Researcher: The target is a DUF4440 domain-containing protein from Actinomycetes. Its site mixes greasy side chains with acidic and basic ones, so how does a binder cover the first kind while satisfying the second? Here are the sequences.

Target: MAQDRAGSGMSAGDVMDGGAVPHDGQTVETAAGEEIVRLHRIIERWLHGPAGEDDFEPFSDALASGFTMVVPDGALLDRERVVADVRAVRGSEPGLEIHIHDVAVVAADASVVVATYREEHRGSASDRSRHATVVFVRDEHALTGLRWRHLHETWAS

Starting 69-residue minibinder: SRAARRRRLIRLLQAAAPRIRRDPRSAEGMSDEELRRKFEEYLDRHEDSDNLSDEAVLAAFRFYLLYGA

The predicted pose of the binder on its target:
């Protein structure tokens, strides 16, 4: 799960692209980076607590219908499982910081964006990094134009 | 007391261990002793017992085993 906080961020700002793949790749990379950071800020706040349902809805809303995730130990989870698991752990990591590094768009077209990034955890006794590949679908109703369709994580070290 | 709660949490973990070993996969091969040791390490690192129910602590531990957080 991209359940992690970003320690410094791109602005969630002014990138709206109605499905066209940018010719220079810059608008797509900005949108992907903004969405990755945005969701991790939501996850951080939820794990820090205190938090209410208004803080959770943006997390579940970010996940597309049919979202699936492979966690670092290899388990494949569906959307309903991931949503339930995250809901159950409000306030469980009050000191965790999540830092996003090395965002790159590796493929994109009018419907789909595939990106990679490295996710670093700090402030936990088991600080680790993970490599992630995310498949986004483009959705004009999403805040950044992207919804999480699939996430695959592996331990980086 | 903290010691009494810790003992109660360990008993709850032991009762849940067959379920935990089925899910998440990372716990599948752990003996009861290995699972207890990981839980004790988890409890030592998470000074959050005042604000979470026993159920919430177990849920957070399963989350940690599965998601790494």
């Amino acid at each position: 799960m991209a359940q992690d906080r970003a320690g410094s961020g791109m602005s969630a700002g002014d990138v709206m692209d109605g499905g066209a793949v940018p010719h220079d790749g810059q608008t797509v990379e900005t949108a992907a980076g903004e969405e990755i950071v945005r969701l991790h800020r939501i996850i951080e706040r939820w794990l820090h607590g205190p938090a209410g349902e208004d803080d959770f809805e943006p997390f579940s809303d970010a996940l597309a219908s049919g979202f699936t995730m492979v966690v670092p130990d290899g388990a494949l989870l569906d959307r309903e499982r991931v949503v339930a698991d995250v809901r159950a752990v409000r306030g469980s990591e009050p000191g965790l910081e999540i830092h996003i590094h090395d965002v790159a768009v590796v493929a994109a077209d009018a419907s789909v964006v595939v990106a990679t990034y490295r996710e670093e955890h700090r402030g936990s006794a088991s600080d680790r990094s993970r490599h992630a590949t995310v498949v986004f679908v483009r959705d004009e109703h999403a805040l950044t134009g992207l919804r999480w369709r699939h996430l695959h994580e592996t331990w980086a070290s | 007391s903290r010691a009494a709660r810790r003992r109660r949490l360990i008993r709850l973990l032991q009762a849940a261990a067959p379920r935990i070993r089925r899910d998440p996969r990372s716990a599948e091969g752990m003996s009861d002793e290995e699972l207890r040791r990981k839980f004790e390490e988890y409890l030592d690192r998470h000074e959050d017992s005042d604000n979470l129910s026993d159920e919430a602590v177990l849920a957070a531990f399963r989350f940690y085993l599965l998601y790494g957080a």

Modeller: Every structure and binding effect here comes from computation, with no experiment behind it. Each round is compared with the parent sequence, the best binder so far.

Researcher: The first substitution is tyrosine 67 to leucine, in the binder's last helix. Tyr67 lies against target Met69, Val71, Leu77 and Asp85, hydrogen bonds to Asp85, and uses its backbone to bond to Arg130. How does binding change?

Modeller: Predicted binding erodes sharply, and no reliable bound arrangement emerges. Leucine is greasy too, but probably cannot stand in for the ring's broad face and its hydroxyl.

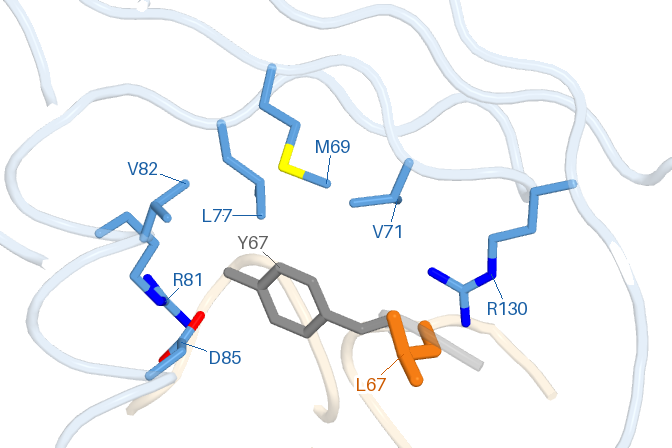
Tyrosine 67 to leucine near target Met69, Val71, Leu77 and Asp85, with the old side chain gray, the new one orange and target residues blue. The close-ups each come from a single predicted structure, whose polar contacts are dashed; only those that persist from model to model count as bonds in the text.

Researcher: Next come arginine 25 to asparagine, aspartate 48 to serine and tyrosine 64 to histidine. Arg25, in a loop, bonds to the backbone of target Asp73, while the helical Asp48 and Tyr64 graze target Ser92 and Ser126, respectively. Would this hurt?

Modeller: No, it is predicted to help, and it becomes the parent sequence. Ser48 bonds to the backbone of target Ser92 and rests on Pro94, Asn25 has no stable partner, and His64 still grazes Ser126. Binder Pro24 gains target Ala75, while binder Ser26 and Leu66 lose some contact. A small hydroxyl may suit that target loop, but no substitution can be credited alone.

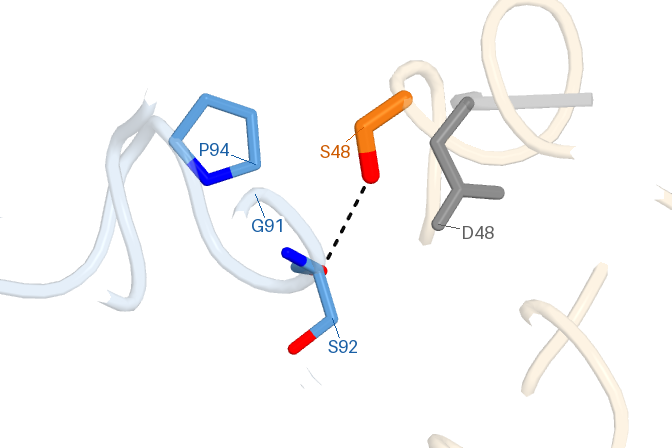
Aspartate 48 to serine beside target Gly91, Ser92 and Pro94.

Researcher: Take leucine 52 to threonine, where the binder's loop leans on target Ser92. Which binds more tightly, variant or parent?

Modeller: The parent, by prediction. Thr52 makes no lasting contact, and binder Ser48 leaves target Pro94, although binder Asn25 picks up Ala75. Leucine's reach probably helps seat this region.

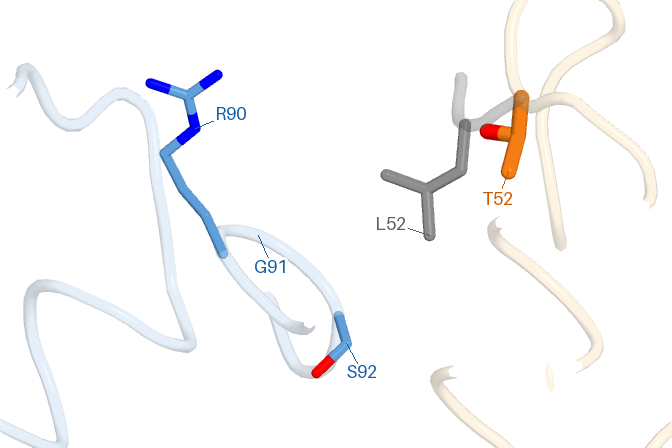
Leucine 52 to threonine near target Arg90, Gly91 and Ser92.

Researcher: Consider histidine 46 to lysine, leucine 66 to tryptophan and tyrosine 67 to lysine. His46, in a loop, bonds to target Glu93, Leu66 touches target Leu77, and Tyr67 covers the greasy patch beside Asp85. Could these weaken the interaction?

Modeller: Yes, a large loss is expected, with no dependable docking. Lysine at 67 removes the ring and puts charge by nonpolar residues, and tryptophan may crowd its neighbours, but their effects cannot be separated.

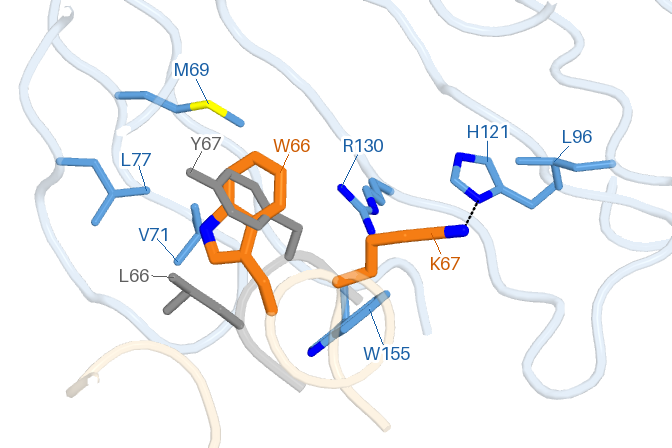
Tyrosine 67 to lysine and leucine 66 to tryptophan, with target Met69, Val71, Leu77 and Arg130.

Researcher: How would you categorise tyrosine 67 to phenylalanine? It removes only the hydroxyl that bonds to target Asp85.

Modeller: Affinity-reducing in the prediction, though less so than leucine. Phe67 keeps the packing and the backbone bond to target Arg130 but loses the Asp85 bond, and binder Pro24 slips off Ala75. I infer that both ring and hydroxyl contribute.

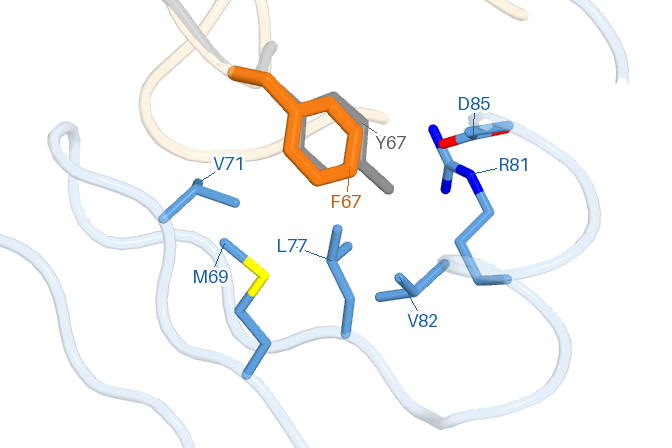
Tyrosine 67 to phenylalanine among target Met69, Val71, Leu77 and Asp85.

Researcher: One helical turn earlier, binder Phe63 rests on target Asp85, Val86 and Val89. What does phenylalanine 63 to methionine do?

Modeller: It greatly erodes modelled binding. Met63 still touches both valines but loses Asp85, and binder Asn25 gains target Ala75. The lost contact may matter, since greasiness alone seems insufficient here.

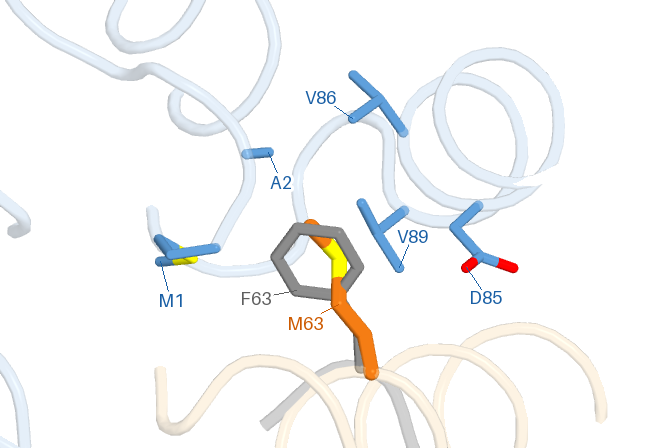
Phenylalanine 63 to methionine against target Asp85, Val86 and Val89.

Researcher: Would leucine 66 to glutamate hurt? Leu66 extends from the same helix onto target Leu77.

Modeller: Yes, it is predicted to hurt badly, leaving no trustworthy placement. A carboxylate would be costly to strip of water against leucine, and nearby target aspartates may repel it.

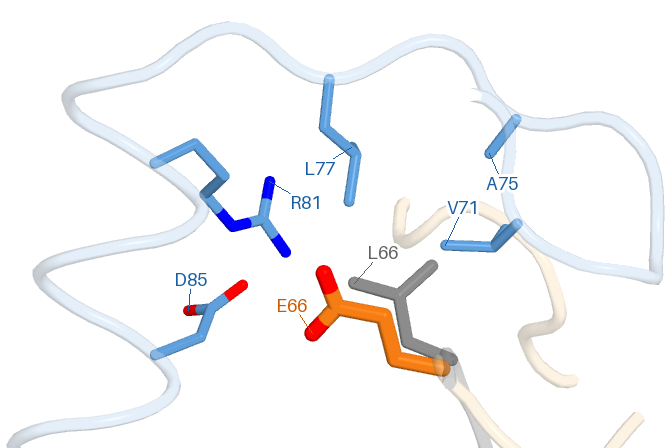
Leucine 66 to glutamate, overlaid on the earlier design's pose, near target Val71, Leu77 and Asp85.

Researcher: Ala59, also on that helix, just brushes target Ala88 and Val89. Compare alanine 59 to methionine with the parent.

Modeller: Their computed binding looks equivalent, so the parent stays. Met59 only brushes the same residues, suggesting that the extra length finds nothing to fill.

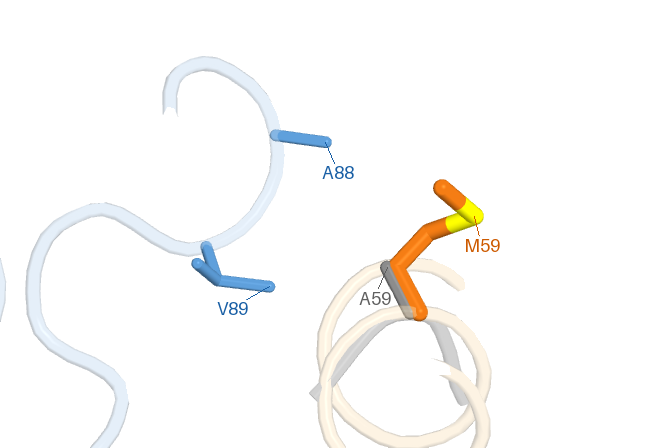
Alanine 59 to methionine beside target Ala88 and Val89.

Researcher: Binder Ser26, in a loop, hydrogen bonds to target Asp73. Could serine 26 to proline weaken the interaction?

Modeller: Yes, the prediction is weaker. Pro26 touches Asp73 without bonding to it. Proline has neither a hydroxyl nor a backbone NH to offer the carboxylate, which probably explains the loss.

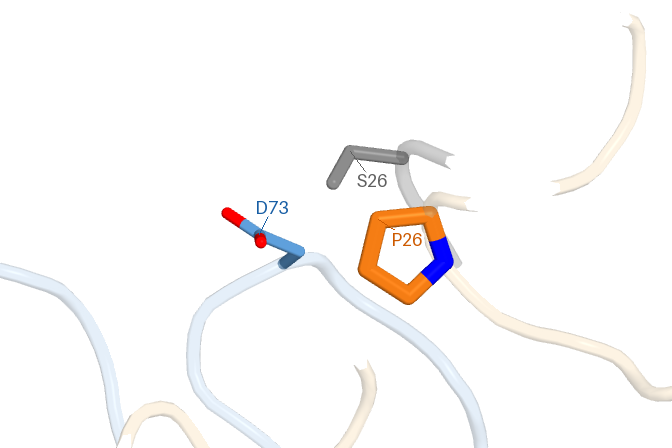
Serine 26 to proline next to target Asp73.

Researcher: Categorise leucine 52 to valine, leucine 65 to aspartate and glycine 68 to aspartate together. Leu52 leans on target Ser92, the helical Leu65 skims Asp73, and Gly68, in the tail, bonds through its backbone to Arg130.

Modeller: Strongly affinity-reducing, as modelled, and the binder finds no convincing position. Asp65 might repel target Asp73, the tail may need glycine's flexibility, and valine shortens the reach at 52. Any of these could contribute.

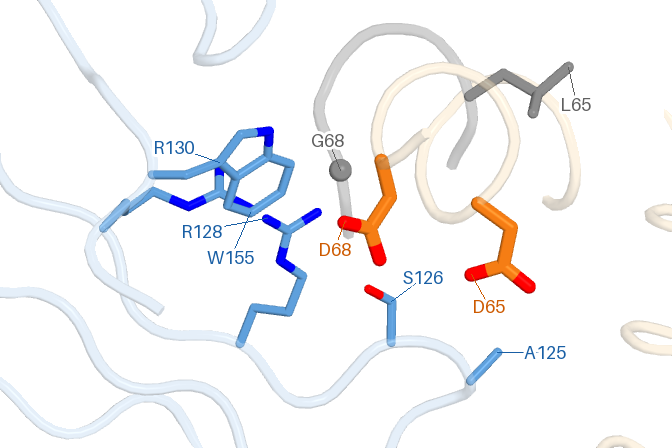
Glycine 68 to aspartate and leucine 65 to aspartate, overlaid on the earlier design's pose, with target Ser126, Arg128, Arg130 and Trp155.

Researcher: The binder's terminal Ala69 lightly touches target Glu93, His121 and Arg130. How does alanine 69 to valine change binding?

Modeller: It boosts predicted binding and is carried forward. Val69 settles against target His121, where its extra methyl groups plausibly fill space that alanine leaves open.

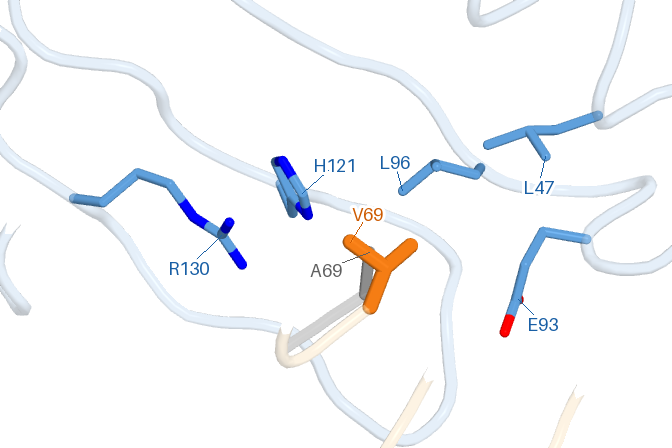
Alanine 69 to valine near target Glu93, His121 and Arg130.

Researcher: Would arginine 45 to alanine hurt? Arg45, on the binder's second helix, lies against target Ala125.

Modeller: No real effect is expected, and the parent is kept. Ala45 makes only glancing contact with Ala125, so the arginine's packing and charge seem to add little.

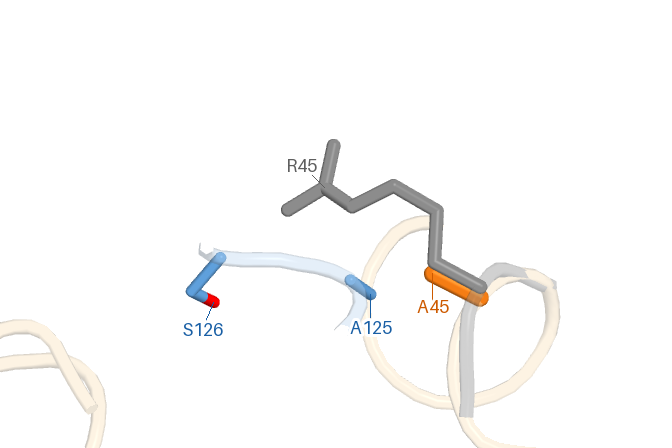
Arginine 45 to alanine by target Ala125 and Ser126.

Researcher: Binder Pro24 sits in a loop, against target Ala75. Which binds more tightly, proline 24 to valine or the parent?

Modeller: The valine variant is predicted to, and it becomes the parent. Val24 itself hardly touches target Asp73, but the backbones of binder Asn25 and Ser26 gain hydrogen bonds to it. Binder Arg45 loses target Ala125, and binder Leu66 loses Leu77. Removing proline's constraint probably lets the loop adjust around Asp73.

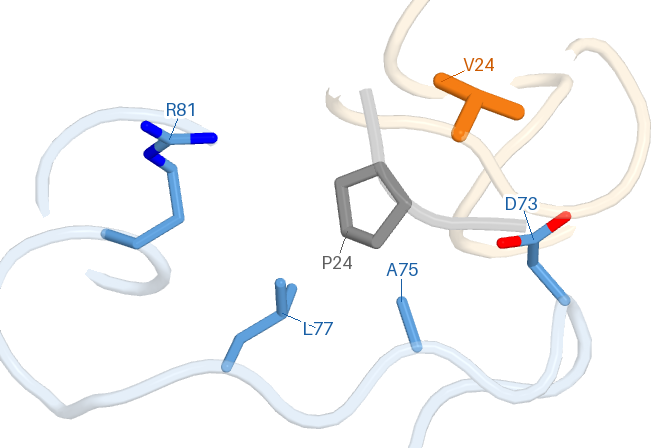
Proline 24 to valine near target Asp73, Ala75 and Leu77.

Researcher: Consider valine 24 to tyrosine, serine 26 to aspartate and leucine 66 to isoleucine. Val24 grazes target Asp73 and Ser26 bonds to it. Leu66 now touches target Val71 and Asp73, with a backbone bond to the latter. Could these weaken the interaction?

Modeller: Yes, computed binding falls. Tyr24 still grazes Asp73, Asp26 brings negative charge close to it, and Ile66 keeps only Val71. Binder Asn25 loses its bonds to target Asp73 and Gly74, while binder Asp23 gains a backbone bond to Arg81 and binder Val69 shifts from Glu93 to His121. Repulsion is a plausible cause, though it is not isolated.

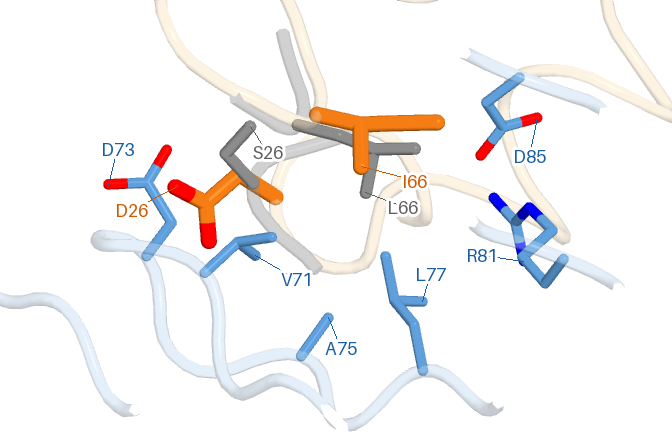
Leucine 66 to isoleucine and serine 26 to aspartate, with target Val71, Asp73 and Leu77.

Researcher: Categorise arginine 45 to lysine, alanine 59 to serine and phenylalanine 63 to asparagine. Arg45 now skims target Ala125, Ala59 rests on Ala88, and Phe63 covers Asp85, Val86 and Val89.

Modeller: Affinity-neutral by prediction, so the parent stands. Lys45 and Ser59 touch the target only lightly. Asn63 gives up the valines but lies against Asp85 and bonds to its backbone. That may compensate, as methionine lost Asp85, though the accompanying substitutions leave this uncertain.

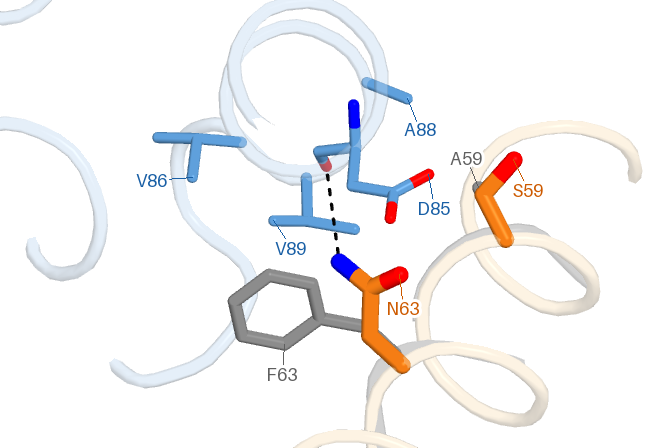
Phenylalanine 63 to asparagine and alanine 59 to serine along target Asp85, Val86, Ala88 and Val89.

Researcher: What about arginine 62 to valine, phenylalanine 63 to valine and tyrosine 67 to arginine? Arg62 forms a salt bridge with target Asp85, close to the positive Arg81. Phe63 and Tyr67 also touch Asp85 and the greasy residues around it.

Modeller: Together they erode predicted binding. Val62 loses the salt bridge, and Val63 keeps Asp85 and Val89 but not Val86. Arg67 retains target Met69 and Val71 and forms salt bridges with Glu119 and Glu153, but leaves Asp85 and Leu77 and approaches the like-charged Arg130. Binder Ala59, His64 and Gly68 also lose contacts. The new charge pairs apparently cannot repay the combined losses.

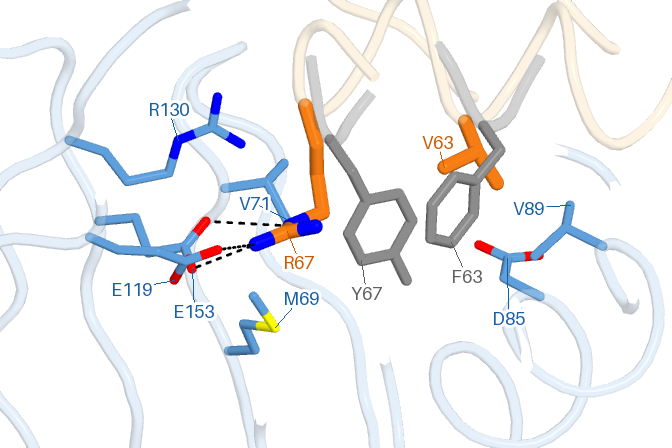
Tyrosine 67 to arginine and phenylalanine 63 to valine, with target Met69, Asp85, Val89, Glu119, Arg130 and Glu153.

Researcher: Asn51, on the binder's third helix, has no persistent target contact. Would asparagine 51 to arginine hurt?

Modeller: No, modelled binding stays similar, and the parent remains. Arg51 finds no partner either, probably staying in solvent, although binder His46 gains a bond to target Ser126.

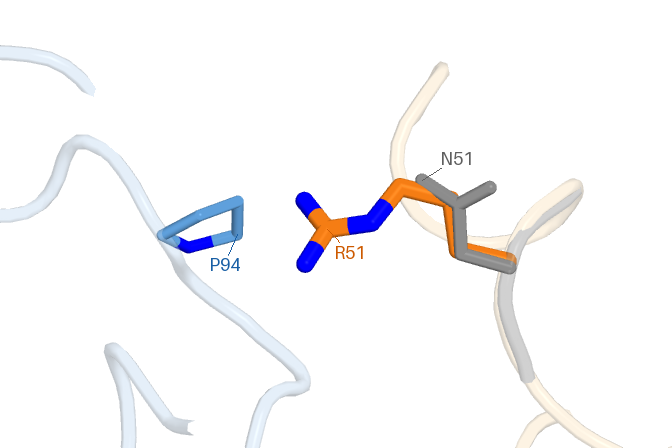
Asparagine 51 to arginine near target Pro94.

Researcher: Which design comes out best overall?

Modeller: The one carrying Val24, Asn25, Ser48, His64 and Val69. It is predicted to bind far better than the start, with a confidently modelled interface.

Its sequence: SRAARRRRLIRLLQAAAPRIRRDVNSAEGMSDEELRRKFEEYLDRHESSDNLSDEAVLAAFRFHLLYGV

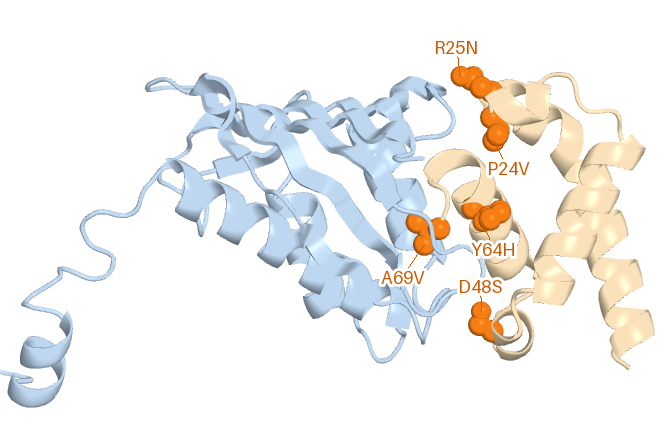
The final complex, with the target pale blue, the binder pale orange and side chains that differ from the start as orange spheres.

Researcher: So what does this target want from a binder?

Modeller: The predictions favor tyrosine at binder position 67, its ring on target Met69, Val71 and Leu77 and its hydroxyl on Asp85. Beside it they favor leucine at 66 and phenylalanine at 63, although asparagine at 63 is tolerated in one combination. The best design also keeps salt bridges from binder Arg62 to target Asp85 and from binder Asp23 to target Arg81.

Around that core, they favor a binder loop offering hydrogen bond donors to target Asp73, with valine at 24 and serine at 26. Leucine at 52 and possibly serine at 48 suit the target's Ser92 loop, and valine suits the tail at 69. Binder positions 45, 51 and 59 look permissive. The things to avoid are losing the ring or hydroxyl at 67, methionine at 63, a shorter side chain at 52, proline at 24 or 26, and acidic residues at 66 or, probably, facing target Asp73.